# Mutating a minibinder against a head-tail adaptor protein

The target is a head-tail adaptor protein, or possibly one domain of it. Its binding site spans strands and loops, where a tryptophan and a tyrosine sit among polar and positively charged side chains.

Target sequence: MRTGLLRDTIAIYRTEIIQDDFGGTTNHHRLLTTTRANVGYKTGAREVVCDELVYTYQVTFEVWQYVKIQEHTDYIMYKDKKYRVLSVIPVPAQQKKVIETELINE

The binder is a helical miniprotein of 90 residues.

Starting sequence: SEEEEKLAVMKIFLLMVEYYEKGKELLSFEDFKKFLKDNPDVLEDMKKMIKKYGLKTFKDFILKMDDLLEEYFKNEENKEEYLKIKKERQ

Folding the sequences together gives this model.
């Protein structure tokens, strides 16, 4: 394996909301899996102009087909940043799926 | 042999995909091994891979599978071989 420049590692977390009568709601964050991903970012007509800003707003993660991720409960941690799942697009001809995300500030 | 390992990885991957397609989450050896009971040849292949590469955790197994799949599926002939195996299983 090389340095991983073509192979990034991501962690997929699930938020579980726990309600009780006294504490209101609490969020429980559970690590589901750690997996390899190809990381890209969505660009418009000019990817260079949108370099850092577009990268921090929209990122795509390409993973193997068996990686389970749910759009509303799951998020991705990559390089200490949290990304909200916008869509999960199957690419069965390539045995992969593409996860479109956006950066969550905070 | 290398060809035997490639075939084993493809079959393990096929079953990982089937596990996902049944709505299951691939989170532990225990659960995946229960799923593999009906495919004892694949279960044995997974055990051999775990031993060969010294894979201690399920995370290690997933990451190693990810790496092997990337290496094999760079070659379009291997992708076609996988699709043939998948079709024959149906």
């Amino acid at each position: 394996m090389r340095t991983g420049l073509l192979r990034d590692t991501i962690a997929i977390y699930r938020t579980e909301i726990i309600q009780d009568d006294f504490g209101g709601t609490t969020n429980h964050h559970r690590l589901l899996t750690t997996t390899r991903a190809n990381v890209g970012y969505k660009t418009g007509a000019r990817e260079v102009v949108c370099d850092e800003l577009v990268y921090t707003y929209q990122v795509t993660f390409e993973v193997w087909q068996y990686v389970k991720i749910q759009e509303h409960t799951d998020y991705i941690m990559y390089k200490d940043k949290k990304y909200r799942v916008l869509s999960v697009i199957p690419v069965p001809a390539q045995q992969k799926k593409v996860i479109e995300t956006e950066l969550i500030n905070e | 042999s290398e060809e035997e390992e490639k075939l084993a990885v493809m079959k393990i991957f096929l079953l990982m995909v089937e596990y996902y397609e049944k709505g299951k989450e691939l989170l532990s050896f225990e659960d995946f091994k229960k799923f593999l009971k009906d495919n004892p040849d694949v279960l044995e292949d997974m055990k051999k891979m775990i031993k060969k590469y010294g894979l201690k955790t399920f995370k290690d197994f997933i990451l190693k599978m990810d790496d092997l799949l990337e290496e094999y599926f760079k070659n379009e002939e291997n992708k076609e071989e996988y699709l043939k195996i998948k079709k024959e299983r149906q």

All structures and binding effects here are computational predictions, with no experimental measurements behind them.

In the starting design, our first running best, binder helices 1 and 4 gather around target W64 and Y66. A binder loop reaches target R14 and L32, while helix 5 meets target Q94 and Q95.

## V17→T and L69→F

Together, V17→T and L69→F are predicted to weaken binding sharply. Binder V17, in helix 1, originally rests against target Q65, and L69, in helix 4, against target W64. The mutant cannot be placed reliably on the target. Added polarity at 17 or added bulk at 69 could be responsible.

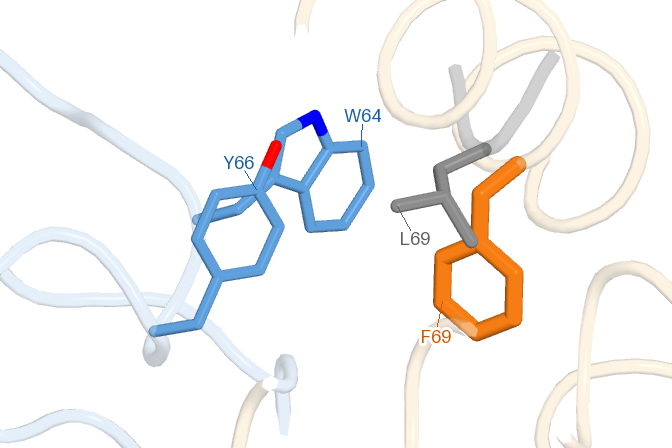
L69→F overlaid on the earlier pose, with the old side chain gray, the new one orange and target W64 and Y66 blue. Each close-up shows one of several predicted models, with close polar atoms joined by dashes; the text follows the consensus of the predictions, so the two can differ.

## K24→M and L69→Y

The pair K24→M and L69→Y is strongly disfavored by the calculation. Binder loop residue K24 only grazes target K68, whereas L69 sits against target W64. No dependable binding mode emerges afterward. Tyrosine may crowd the tryptophan, though its effect cannot be separated from the methionine's.

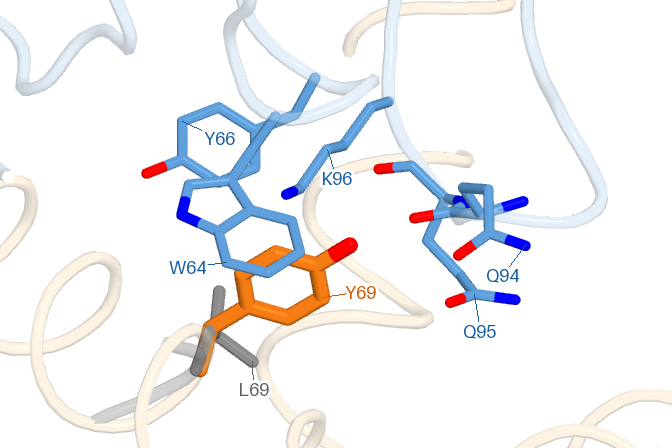
L69→Y overlaid on the earlier pose, near target W64, Y66 and Q95.

## L27→I

L27→I is predicted to diminish binding greatly. This binder loop leucine lies against target L32, and with isoleucine the complex becomes uncertain. The two side chains are equally large and similarly hydrophobic, so shape is the likely issue: isoleucine branches closer to the backbone.

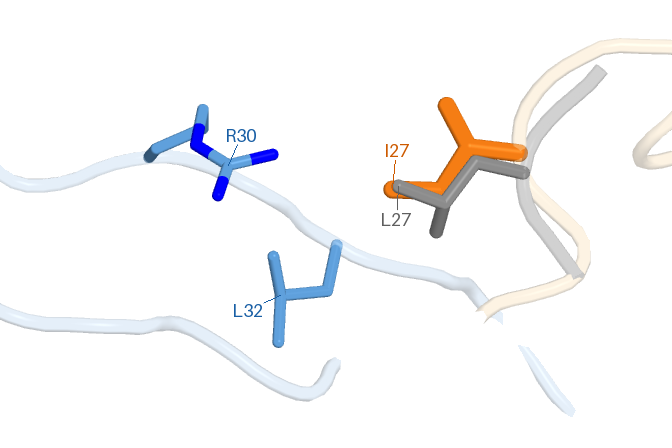
L27→I superimposed on the earlier pose, beside target R30 and L32.

## Y20→F and F73→N

With Y20→F and F73→N, predicted affinity decreases steeply. Binder Y20, in helix 1, touches target Y66 and K68 and hydrogen-bonds to K97. Binder F73, in helix 4, covers target W64 and Q95. The mutant gives up both a hydroxyl and an aromatic ring, and either loss might explain why it has no convincing placement.

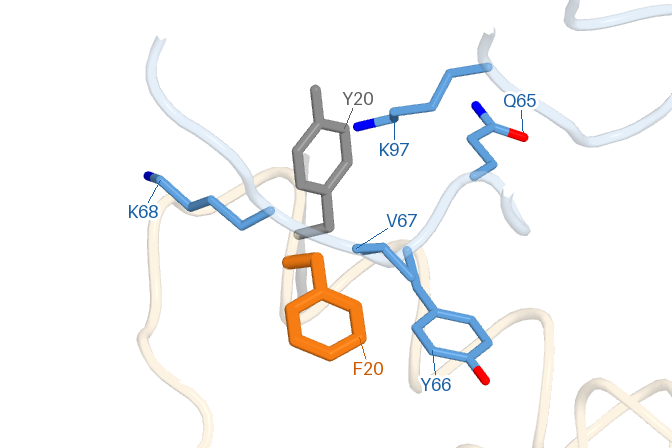
Y20→F overlaid on the earlier pose, near target Y66, K68 and K97.

## E70→Y

E70→Y is predicted to be highly deleterious. Binder E70, in helix 4, only brushes target W64 in the starting design, yet tyrosine leaves the binding mode unresolved. That faint contact does not explain so large an effect.

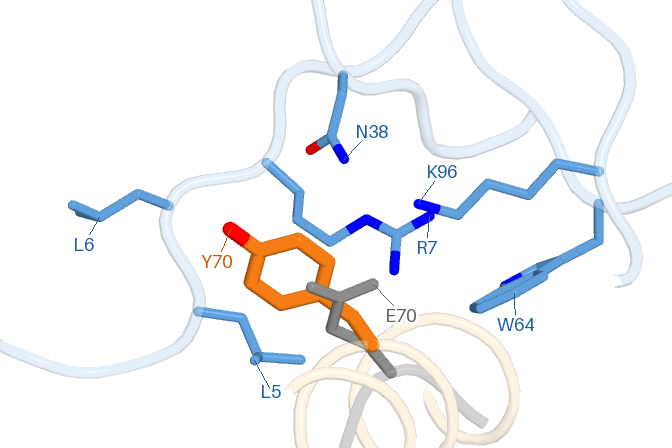
E70→Y with target L5, L6 and W64 nearby.

## Y20→S

Y20→S is predicted to strengthen binding. Replacing the helix 1 tyrosine gives up its contact with target K68 and its hydrogen bond to K97. Serine still touches target Y66 and now hydrogen-bonds to its backbone, while binder V17 also gains contact with Y66. A short polar side chain may let the helix fit more closely against this target loop. This mutant becomes the running best.

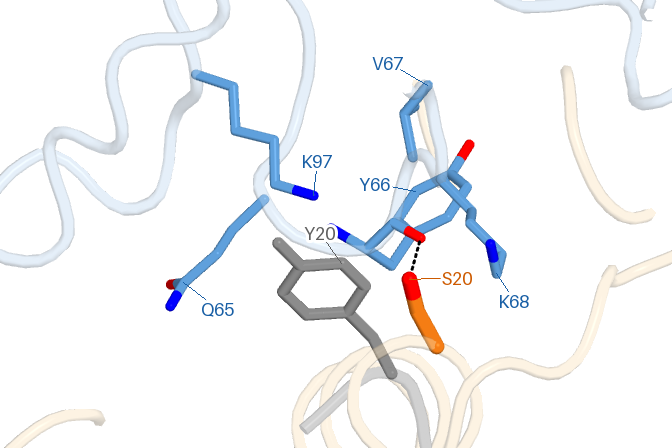
Y20→S beside target Q65, Y66, K68 and K97.

## F73→K

The calculation strongly disfavors F73→K. The binder's phenylalanine lies against target W64 and Q95, and the lysine mutant finds no trustworthy fit. A flexible, charged chain is probably a poor substitute for a flat hydrophobic ring, consistent with the earlier mutant that put polar asparagine here.

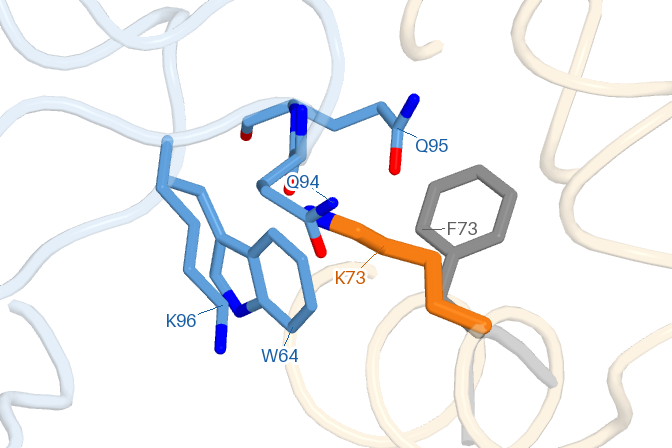
F73→K superimposed on the earlier pose, near target W64, Q94 and Q95.

## L26→G and D67→S

Combining L26→G with D67→S is predicted to weaken binding severely. Binder loop residue L26 normally contacts target Y66, and D67 in helix 4 forms a salt bridge with target R36. Glycine removes the hydrophobic side chain and may loosen the loop, while serine removes the charge. The resulting complex is too uncertain to interpret, and neither mutation can be singled out.

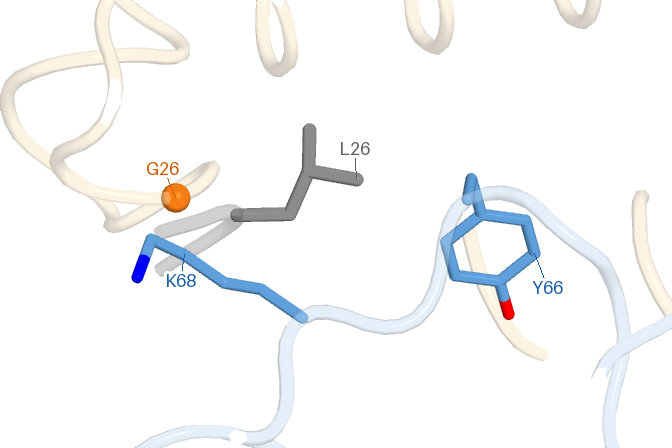
L26→G overlaid on the earlier pose, beside target Y66 and K68.

## F13→Y

Predicted affinity decreases with F13→Y. Binder F13, in helix 1, nestles among target W64, Y66 and Q95. Tyrosine keeps the Y66 contact and makes a hydrogen bond to the backbone of Q95, but loses the packing against W64 and Q95. The new bond apparently does not repay that loss.

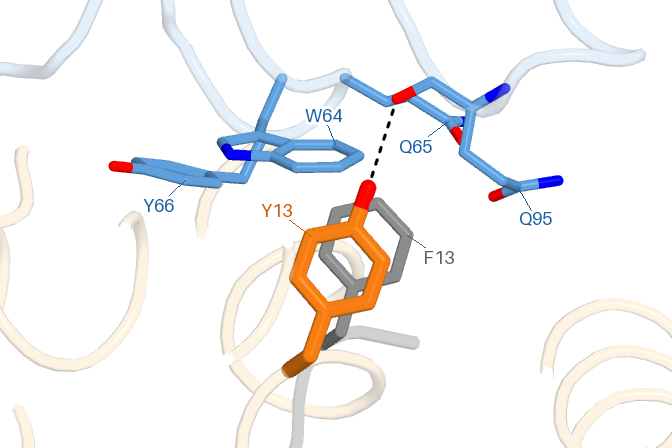
F13→Y among target W64, Q65, Y66 and Q95.

## I62→F

I62→F is predicted to diminish binding. Both side chains reach target Y66 from binder helix 4, but their surroundings differ. Binder E21 gains a hydrogen bond to target Q65, and binder L63 gains contact with target T34. Meanwhile, binder L26 and L27 lose their hold on target Y66 and L32, respectively. The larger ring may displace the binder loop at a cost that outweighs the gains.

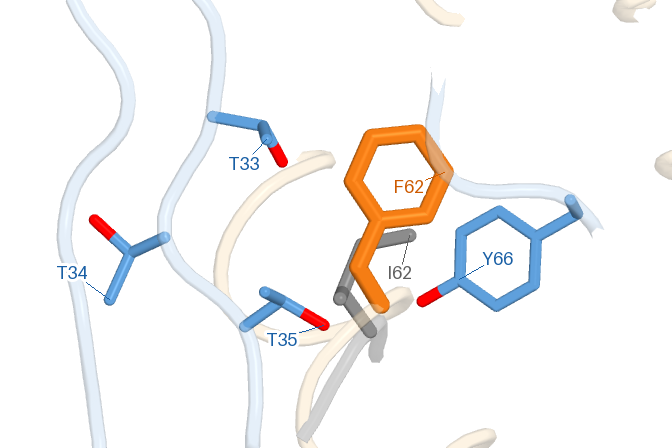
I62→F near target T33, T34, T35 and Y66.

## F13→L and D66→Y

The mutant carrying F13→L and D66→Y is heavily disfavored by the calculation. Binder D66, in helix 4, hydrogen-bonds to target T35, Y66 and the backbone of R36. It also lies against target R36 and W64, and its own backbone bonds to W64. Tyrosine is unlikely to reproduce this network, while leucine at binder position 13 removes a ring beside target W64, Y66 and Q95. Either could account for the lack of a well-defined complex.

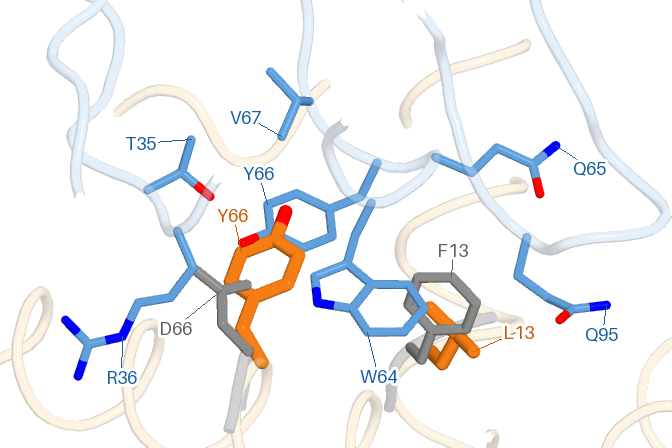
D66→Y and F13→L overlaid on the earlier pose, around target T35, R36, W64, Y66 and Q95.

## S20→A and L69→I

S20→A with L69→I is predicted to be very deleterious. Alanine lacks the hydroxyl that binder S20 can offer to the backbone of target Y66, and isoleucine changes the shape presented to target W64. Both changes are chemically modest, yet the binder's placement becomes unreliable. Their separate contributions are unknown.

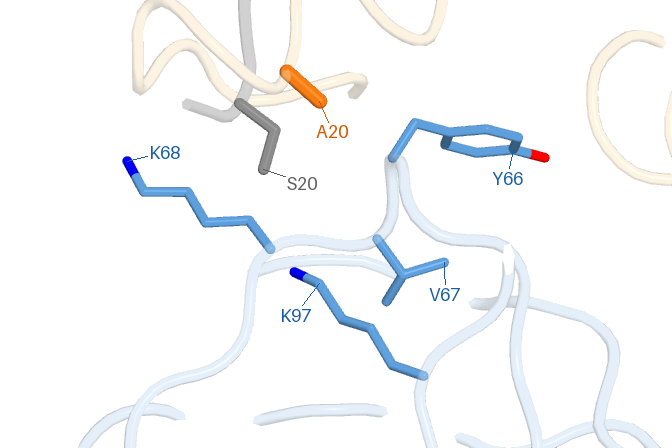
S20→A beside target Y66, V67, K68 and K97.

## K24→R and D66→I

Predicted affinity decreases markedly with K24→R and D66→I. Arginine preserves the binder loop's positive charge near target K68, but an isoleucine side chain cannot make the aspartate's hydrogen bonds to target T35, R36 and Y66. No clear binding mode remains. Losing binder D66 is the likelier cause, although neither mutant at this position changes it alone.

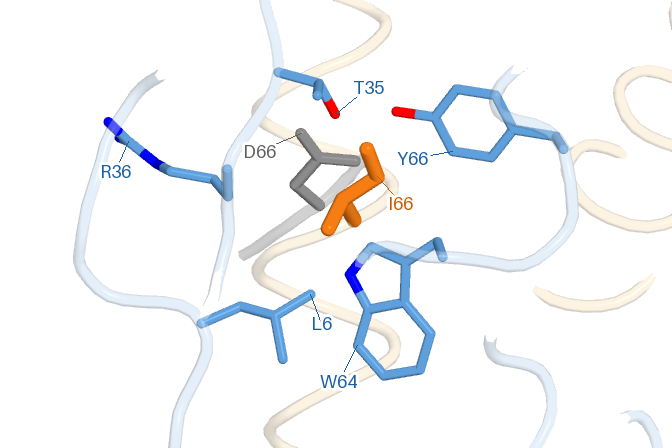
D66→I superimposed on the earlier pose, among target T35, R36, W64 and Y66.

## S1→G and K59→T

Together, S1→G and K59→T are predicted to boost binding. Binder residue 1 has no lasting contact with the target in either form. In helix 4, threonine rests against target T34 as lysine did, and binder L63 picks up its T34 contact, which comes and goes between designs. A compact residue at 59 may help seat the helix on this strand, but the credit belongs to the pair. Both mutations join Y20→S in the running best.

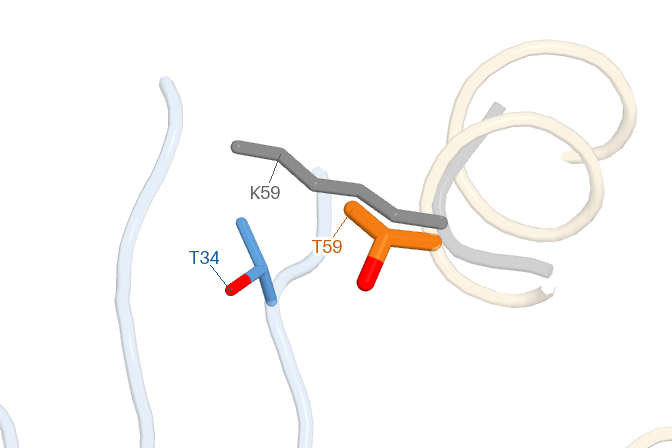
K59→T next to target T34.

## E25→D

E25→D is predicted to be neutral. In the binder loop, glutamate forms a salt bridge with target R14 and leans against K68, while the shorter aspartate forms salt bridges with both. The added pairing brings no clear benefit, perhaps because water competes for these charges. The running best keeps E25.

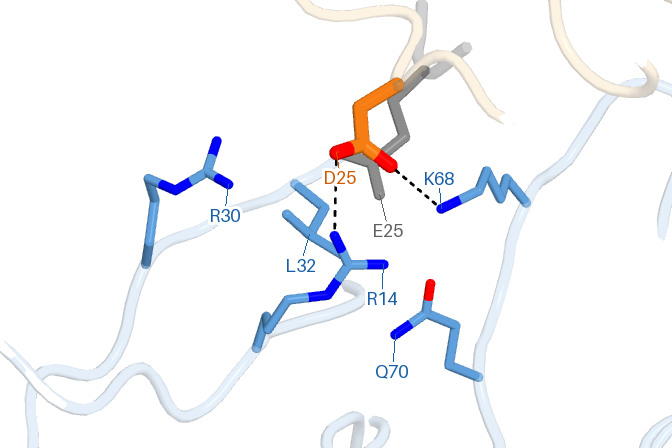
E25→D near target R14, L32 and K68.

## E70→L

E70→L is predicted to weaken binding substantially. In the current running best, binder E70 is more engaged than at the start, lying against target L5 and W64 and hydrogen-bonding to the backbone of L6. Leucine touches target G4, L5 and L6 but loses that bond and the W64 contact, and binder L63 parts from target T34. Along with the tyrosine result, this suggests that hydrophobic bulk cannot replace the carboxylate here.

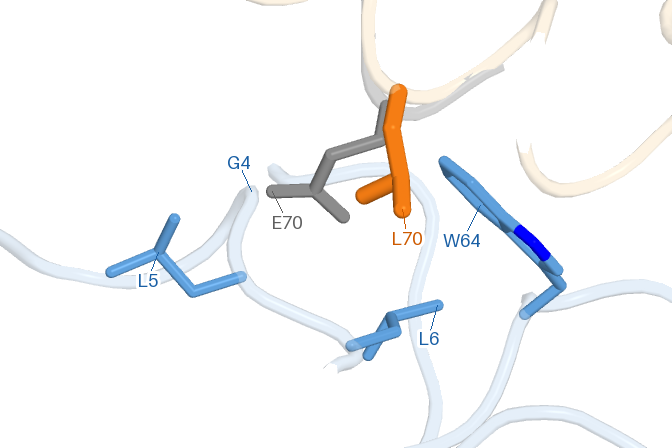
E70→L beside target G4, L5, L6 and W64.

## L63→Q

L63→Q is strongly disfavored by the calculation. From helix 4, binder L63 lies across target strand residues T34, T35 and R36, and with glutamine no credible arrangement emerges. Although polar, these target residues offer methyl and methylene groups that probably suit leucine better than an amide.

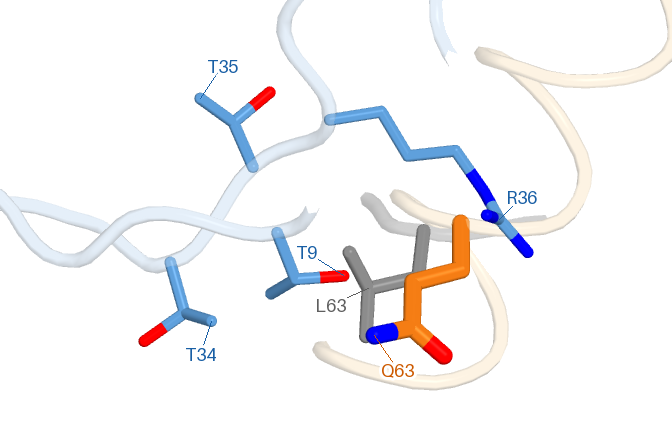
L63→Q overlaid on the earlier pose, near target T9, T34, T35 and R36.

## The resulting design

The best design carries S1→G, Y20→S and K59→T. Its predicted binding is much stronger than that of the starting design, and its interface is modelled with confidence.

Final sequence: GEEEEKLAVMKIFLLMVEYSEKGKELLSFEDFKKFLKDNPDVLEDMKKMIKKYGLKTFTDFILKMDDLLEEYFKNEENKEEYLKIKKERQ

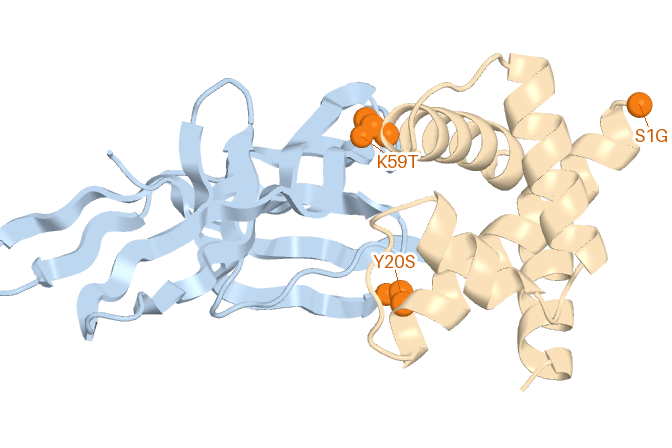
The whole final complex, with the target pale blue, the binder pale orange and the side chains that differ from the start as orange spheres.

## What this target wants

The predictions favor a closely fitted hydrophobic surface around target W64 and Y66. Binder F13, L69 and F73 meet the tryptophan, while F13, M16, V17 and L26 surround the tyrosine. Leucine is favored at binder position 27, against target L32, and at 63, along the target strand that binder T59 and I62 also touch in the final design.

The favored polar residues often reach the target's backbone: a small serine at binder position 20, aspartate at 66 and glutamate at 70. Acidic residues also face the target's positive charges, with either aspartate or glutamate at binder position 25 near target R14, and binder D67 beside target R36. The evidence for binder positions 17, 26, 59, 66, 67 and 69 is less direct, since they change only in paired mutations.

The calculations argue against aromatic bulk at binder positions 62 and 70, added polarity at 13, 63 and 73, and altered branching at 27. They also disfavor trading the glutamate at 70 for a hydrophobic side chain, even one that touches the same target loop.